# Mutating a nanobody against baseplate assembly protein V

The target is baseplate assembly protein V of the Megasphaera prophage MuMc02, possibly just one domain of it. The binding site consists mostly of loops, with some helix and strand residues, and mixes charged side chains, hydrophobic patches and exposed backbone.

Target sequence: MATDIYKVLARCIRVGRVSSVDTANASARVTFPDHDDIVSAPLKVLMRGCKSAKDFWMPAVDDQVLCLFIADSGGKGSGAGYVLGTIYSTVDTPPGGGSRVLNVPDDLVINCGSLKVNAGGGDVTVNGISLVSHVHGGVSSGGSNTGKPQ

Starting nanobody (VHH): QVQLVESGGSLVQPGGSLRLSCAASGRTVSDLDMGWFRQAPGKEREFVAAIYRNDGSANYADSAKGRFTLSRDNTKNTVYLQMNSLKPDDTAVYYCAADRLNMNYFSLDLDLYWGQGTQVTVSS

A model of the two together, with the target as the first chain:
């Protein structure tokens, strides 16, 4: 019994690789280095918010992930396995530099009461077009500026 | 204590079909993460299929996908592996396994319950 506790602990916290994802159920199946062809049950992906303040994120296939598992030797509990997050590696390298980077290959959806951006003398650009200083063509030259955006 | 007894292994011709059975005693199969593994002569034991108690769905090794079907019969306390379109490469001793800890994944380095194995031979 006491000699098995280290083996049990080694099973509880693992780094694995995502084999498949199920976005509708917020779950992923993973494999581990010692069992490449053995795929886990669906594991729940940990979120920062699930009720009214939802924060939705899914790992991609082949992502390196940290997992947590809870044993259920009696078979009567729900049992649990979780994906806690992804880990950069020598293959999946971080973006570098000092910036906070959010790279979202698909759509980024932000639902909020208001969105305030304090750019500190900077700007917000979309494909090189400035939010603060863009212009409009197709007007005649004159001595006045347009009104402010509202 | 769980005991697992495999049956149904035999000699079949290439392209044939075979159903393996794993009868469990001591525990209910719906309370266990269950799987099938196989070992050909001179090779390491390899994964074939698993059914996890939490979702009841089956998961297959690439070599088994599309040809093998894993199912569970709770009334007979038995797990089945239906093998179709058999190839000579499928020749092996097939083992039923159950995970003592039910941790939603298998680990061959840890305490599994194993059956005695059943021989499947695919040759002309």
């Amino acid at each position: 019994m006491a000699t098995d506790i280290y083996k049990v602990l080694a099973r509880c916290i693992r780094v694995g690789r995502v084999s498949s994802v199920d976005t509708a159920n917020a779950s992923a199946r993973v494999t581990f280095p010692d069992h490449d062809d053995i795929v886990s049950a669906p594991l729940k992906v940990l979120m920062r918010g699930c009720k009214s303040a939802k924060d939705f994120w899914m790992p991609a296939v082949d992502d390196q992930v940290l997992c947590l598992f809870i044993a259920d030797s009696g078979g009567k509990g729900s049992g649990a396995g979780y994906v806690l997050g992804t880990i950069y590696s020598t293959v999946d390298t971080p973006p570098g530099g000092g910036s906070r980077v959010l790279n979202v290959p698909d759509d980024l959806v932000i639902n909020c009461g208001s969105l305030k951006v304090n750019a500190g003398g900077g700007d917000v650009t979309v494909n090189g077009i400035s939010l603060v200083s863009h212009v409009h063509g197709g007007v005649s030259s004159g001595g006045s500026n347009t009104g402010k955006p509202q | 204590q769980v005991q697992l007894v495999e049956s149904g292994g035999s000699l079949v011709q290439p392209g044939g079909s075979l159903r393996l059975s794993c009868a469990a005693s001591g525990r209910t199969v719906s309370d266990l993460d269950m799987g099938w593994f196989r070992q050909a002569p001179g090779k390491e034991r390899e994964f074939v299929a698993a059914i996890y108690r939490n979702d009841g769905s089956a998961n297959y090794a690439d070599s088994a996908k599309g040809r093998f079907t894993l199912s569970r019969d709770n009334t007979k306390n038995t797990v089945y592996l239906q093998m179709n379109s058999l190839k000579p490469d499928d020749t092996a001793v097939y083992y039923c396994a159950a995970d003592r800890l039910n941790m939603n994944y298998f680990s061959l380095d840890l305490d599994l319950y194993w059956g005695q194995g059943t021989q499947v031979t695919v040759s002309s």

Residues are numbered sequentially along each chain, not by an antibody scheme. Each candidate is compared with the parent, the best design so far. All structures and binding effects here are computed predictions, and experiments might show something different.

## 1. Asp99Asn

Asp99Asn, in CDR3, is predicted to bind worse than the parent. Aspartate forms a salt bridge with target Arg11, whereas asparagine, similar in shape but neutral, makes no lasting contact. Binder Arg27 also loses its hydrogen bonds to the target backbone. The negative charge appears to matter, and Asp99 stays.

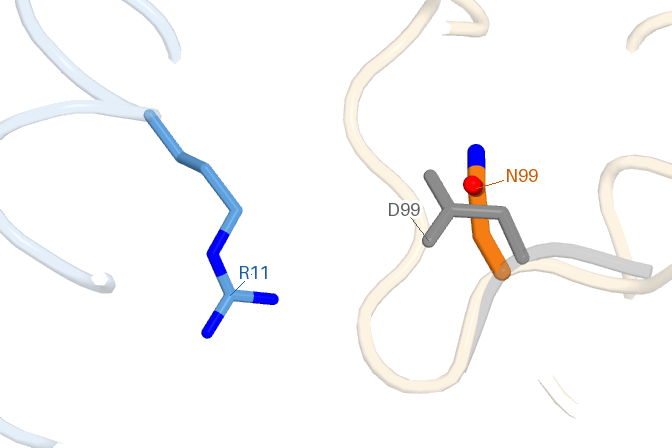
Asp99Asn beside target Arg11, with the old side chain in gray, the new one in orange and the target in blue. Throughout, dashed lines are the polar contacts of just the one model drawn; some don't hold up in repeat predictions, and the text doesn't count them.

## 2. Asp55Ser

The CDR2 mutation Asp55Ser gives a far poorer predicted binder. In the parent, Asp55 pairs with target Arg29 and rests against target Pro42. The candidate cannot be placed reliably on the target, perhaps because a short, neutral serine cannot replace the salt bridge.

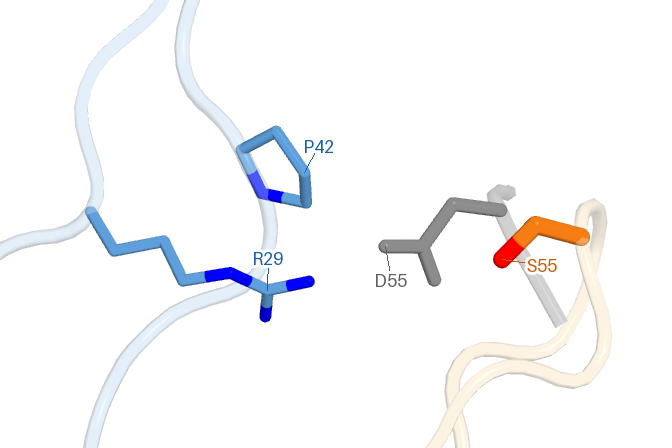
Asp55Ser laid onto the parent's pose, with target Arg29 and Pro42.

## 3. Leu101Asp

With Leu101Asp in CDR3, the nanobody is predicted to bind far worse. Leucine touches target Val8, and its backbone hydrogen-bonds to that of target Asp72. No dependable binding arrangement emerges for the candidate. A likely reason is that a carboxylate suits neither a hydrophobic neighbor nor an acidic one.

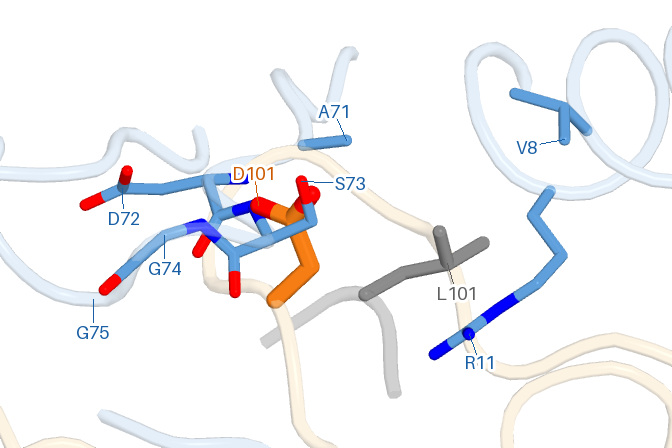
Leu101Asp laid onto the parent's pose, with target residues including Val8, Arg11, Ala71 and Asp72.

## 4. Asp99Val

Asp99Val is a much poorer predicted binder than the parent. Valine's branched hydrocarbon offers nothing to replace the salt bridge with target Arg11, and the nanobody's placement becomes uncertain. Together with the asparagine result, this suggests that Arg11 needs an oppositely charged partner here.

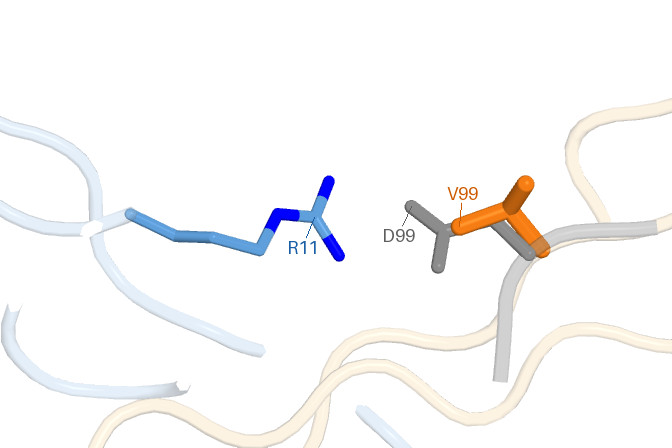
Asp99Val laid onto the parent's pose, with target Arg11.

## 5. Asp31His

Asp31His, in CDR1, leaves predicted binding about the same. Aspartate lies against target Lys76 and forms a salt bridge with it. Histidine gives up the bridge but touches both Gly75 and Lys76 of the target, so this charge pair seems dispensable. With no clear gain, the parent is retained.

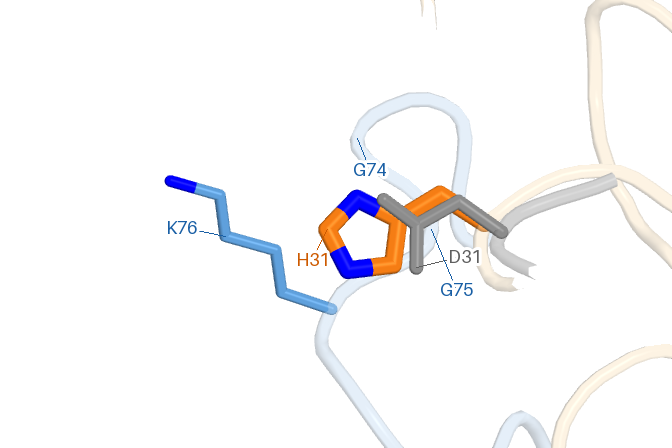
Asp31His with target Gly74, Gly75 and Lys76.

## 6. Asp109Lys

The CDR3 charge reversal Asp109Lys is predicted to bind better. The original aspartate sits close to target Asp34, putting two negative charges together. Lysine removes that pairing and donates a hydrogen bond to the Asp34 backbone.

Other contacts shift too. Binder Met103 gains target Ile70, binder Tyr105 gains target Arg14, and binder Ser107 moves from target Arg11 to His35, while binder Leu110 loses target Lys7. Relief of repulsion plausibly drives the improvement, and this candidate becomes the parent.

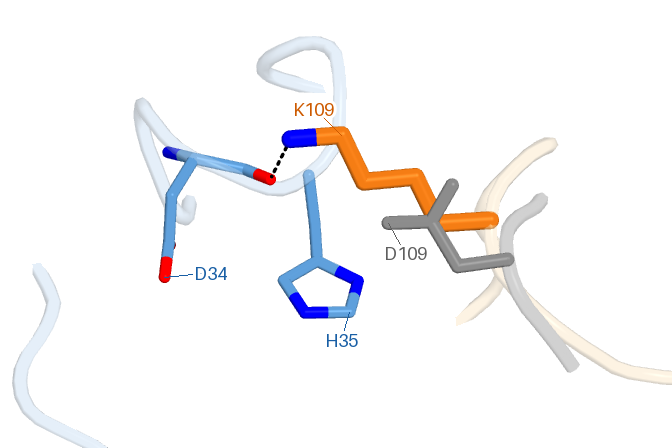
Asp109Lys with target Asp34 and His35.

## 7. Leu101Glu

Leu101Glu is predicted to bind far worse than the new parent. Here leucine contacts target Ala71 and keeps its backbone hydrogen bond with target Asp72. Glutamate, like aspartate before it, yields no trustworthy pose. The longer side chain does not rescue an acid, suggesting that the trouble is the charge, the lost hydrophobic surface, or both.

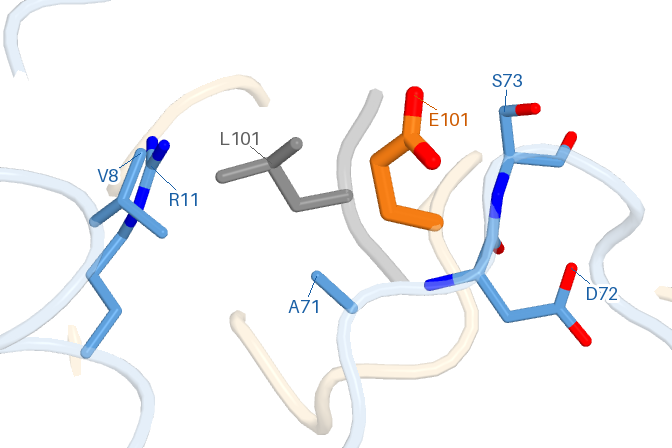
Leu101Glu with target Val8, Arg11, Ala71, Asp72 and Ser73.

## 8. Arg100Tyr

Arg100Tyr, also in CDR3, makes a far poorer predicted binder. Arginine only grazes target Met1, Thr3 and Ser73, yet with tyrosine the complex is no longer modelled with confidence. Such faint contacts do not explain the loss. Arginine might instead help shape the nanobody's own loop.

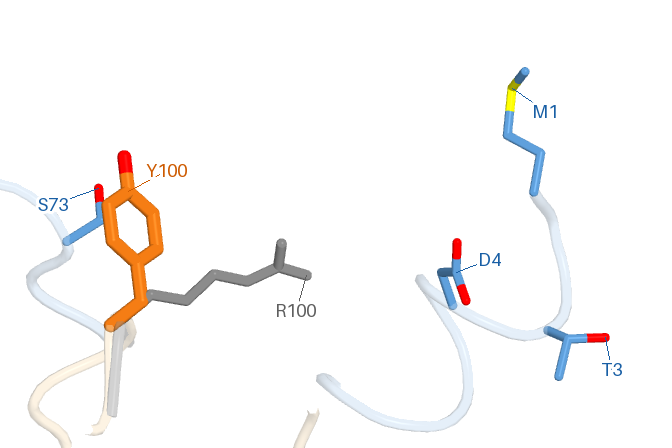
Arg100Tyr with target Met1, Thr3, Asp4 and Ser73.

## 9. Arg27Lys

The CDR1 mutation Arg27Lys is predicted to bind much worse. Lysine preserves the hydrogen bond to the backbone of target Ser73 and even adds contact with target Gly74. Farther away, binder Leu101, Met103 and Tyr105 lose touch with target Ala71, Ile70 and Arg14, respectively. The local contacts do not account for so large a drop, but the swap may alter how CDR3 sits.

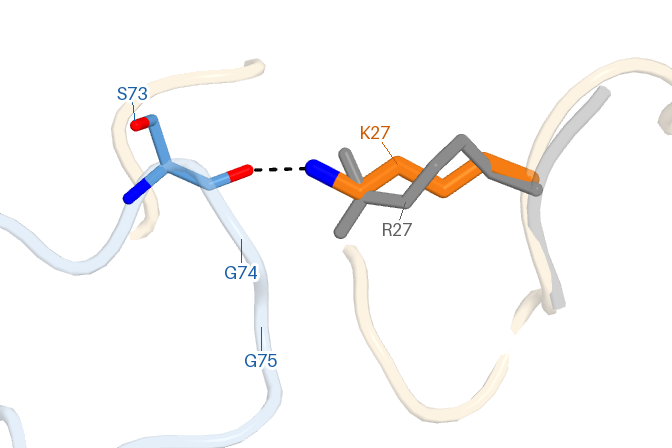
Arg27Lys with target Ser73, Gly74 and Gly75.

## 10. Asp31Tyr

Asp31Tyr is a poorer predicted binder. Tyrosine still lies against target Gly75 and Lys76, without the salt bridge. Binder Tyr105 gains a hydrogen bond to target Arg14, but binder Ser107 and Leu108 lose theirs to target Asp36, as does binder Lys109 to target Asp34. Since histidine gives up the same salt bridge harmlessly, the larger ring and these distant losses are likelier causes.

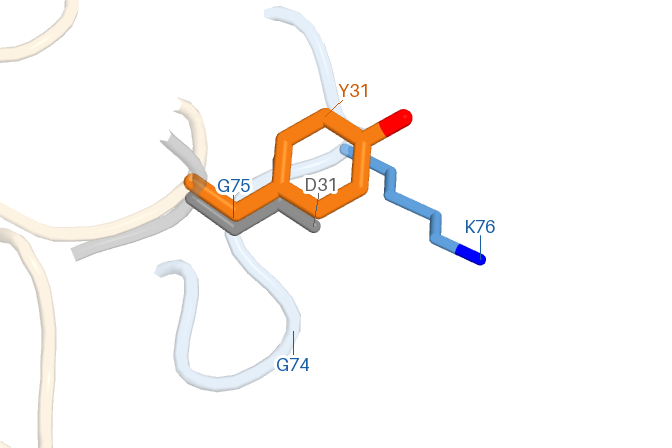
Asp31Tyr with target Gly74, Gly75 and Lys76.

## 11. Asn104Ser

With Asn104Ser in CDR3, the candidate is predicted to bind worse. Asparagine nestles against target Ala41 and Ala80. Serine keeps the backbone hydrogen bond with Ala41 but trades that packing for a hydrogen bond to the backbone of target Gly79. Meanwhile, binder Ser57, Ser107 and Lys109 lose hydrogen bonds to target Arg29, Asp36 and Asp34, respectively. The new bond may favor a geometry that suits the wider interface less well.

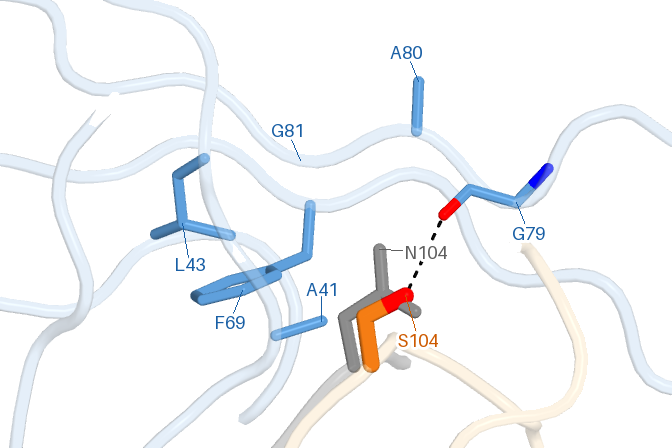
Asn104Ser with target residues including Ala41, Gly79 and Ala80.

## 12. Asp31Ser

Asp31Ser is predicted to bind about as well as the parent. Serine touches target Gly75 but no longer engages target Lys76. Binder Arg27 picks up target Gly74, while binder Leu101 loses target Ala71. Again the Lys76 salt bridge looks optional, though removing it brings no benefit, and Asp31 stays.

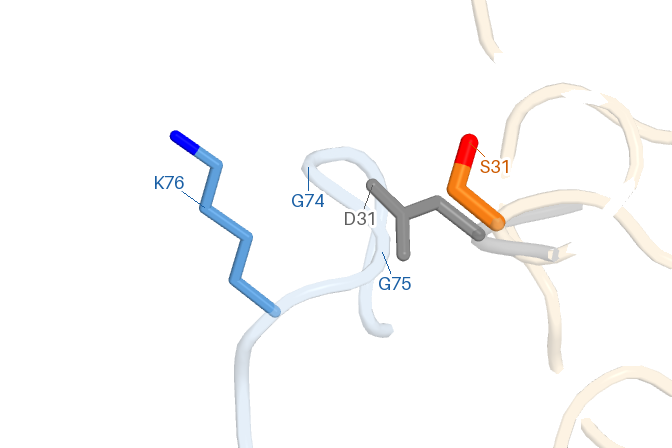
Asp31Ser with target Gly74, Gly75 and Lys76.

## 13. Tyr52His

A far poorer predicted binder results from Tyr52His in CDR2. Tyrosine hydrogen-bonds to the backbone of target Val39 and lies across target Ser40 and Ala41. With histidine, no convincing complex is found. Its smaller ring probably cannot both cover this surface and reach the backbone.

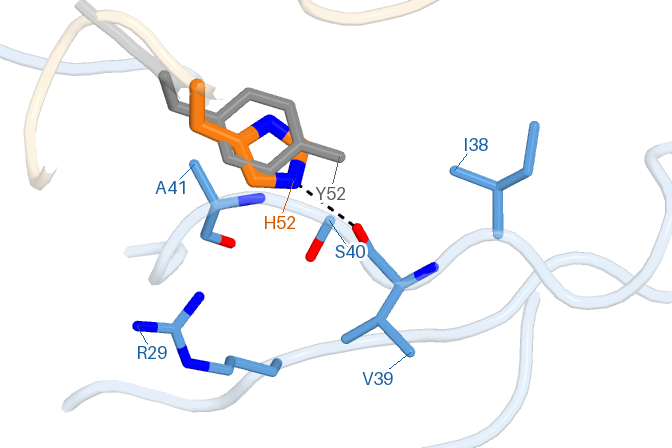
Tyr52His with target Arg29, Ile38, Val39, Ser40 and Ala41.

## 14. Asn104Gly

Asn104Gly is a better predicted binder and becomes the parent. Glycine gives up the packing against target Ala41 and Ala80 but retains the backbone hydrogen bond with Ala41. Binder Asn102 gains a hydrogen bond to the backbone of target Ser73, and binder Arg27 gains contact with target Gly74.

Serine also shrinks this position yet fares worse, so size alone is not the explanation. Glycine can adopt backbone angles that are unfavorable for other residues, which may let the loop settle more comfortably.

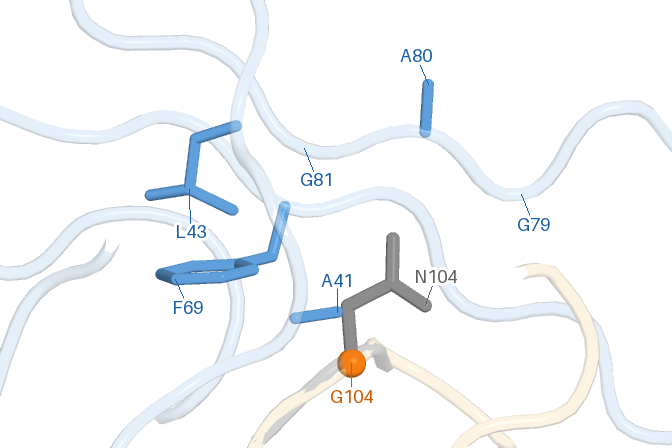
Asn104Gly with target residues including Ala41, Gly79 and Ala80.

## 15. Ser57Asp

Predicted binding is essentially unchanged by Ser57Asp in CDR2. A hydrogen bond to target Arg29 becomes a salt bridge. Binder Asp55 already pairs with that arginine, so a second acid may add too little to offset the cost of shedding water. The mutation is not carried forward.

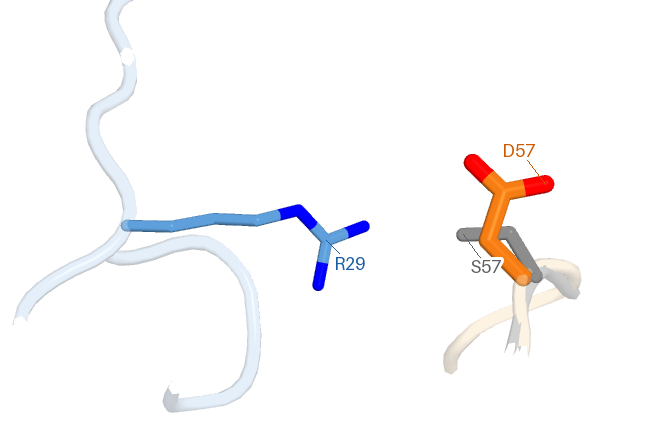
Ser57Asp with target Arg29.

## The resulting design

The best design carries Asn104Gly/Asp109Lys. It is predicted to bind far better than the starting nanobody, with moderate confidence in the modelled interface.

Final sequence: QVQLVESGGSLVQPGGSLRLSCAASGRTVSDLDMGWFRQAPGKEREFVAAIYRNDGSANYADSAKGRFTLSRDNTKNTVYLQMNSLKPDDTAVYYCAADRLNMGYFSLKLDLYWGQGTQVTVSS

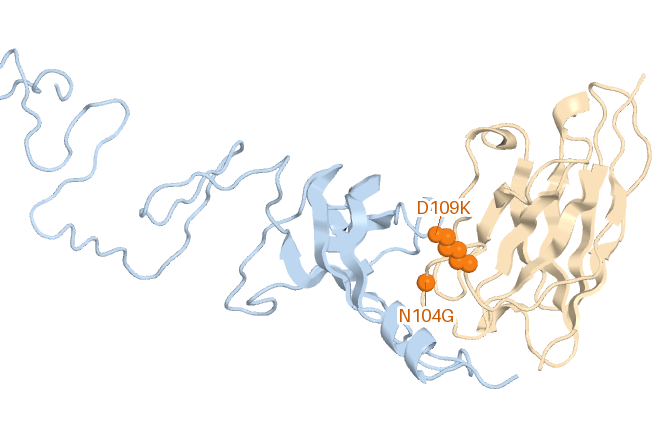
The final complex, with the target in pale blue, the binder in pale orange and the Asn104Gly/Asp109Lys changes as orange spheres.

## What this target wants from a binder

The predictions favor complementary charge at particular sites: aspartates at binder positions 55 and 99, facing target Arg29 and Arg11, and lysine rather than aspartate at 109, near target Asp34. Not every salt bridge counts equally. An added one at binder position 57 changes little, and position 31 accepts histidine or serine, though tyrosine does worse.

They also favor hydrophobic leucine at binder position 101, tyrosine at 52 and glycine at 104, all of which hydrogen-bond to the target backbone. Binder Met103 and Tyr105 make broad contacts around target Arg11 and Phe69, although no candidate tests them.

For predicted binding, the changes to avoid in the nanobody are neutralizing Asp55 or Asp99, putting an acid at 101, and using histidine at 52 or serine at 104. Its Arg27 and Arg100 are also best kept, even though their direct contacts do not reveal why.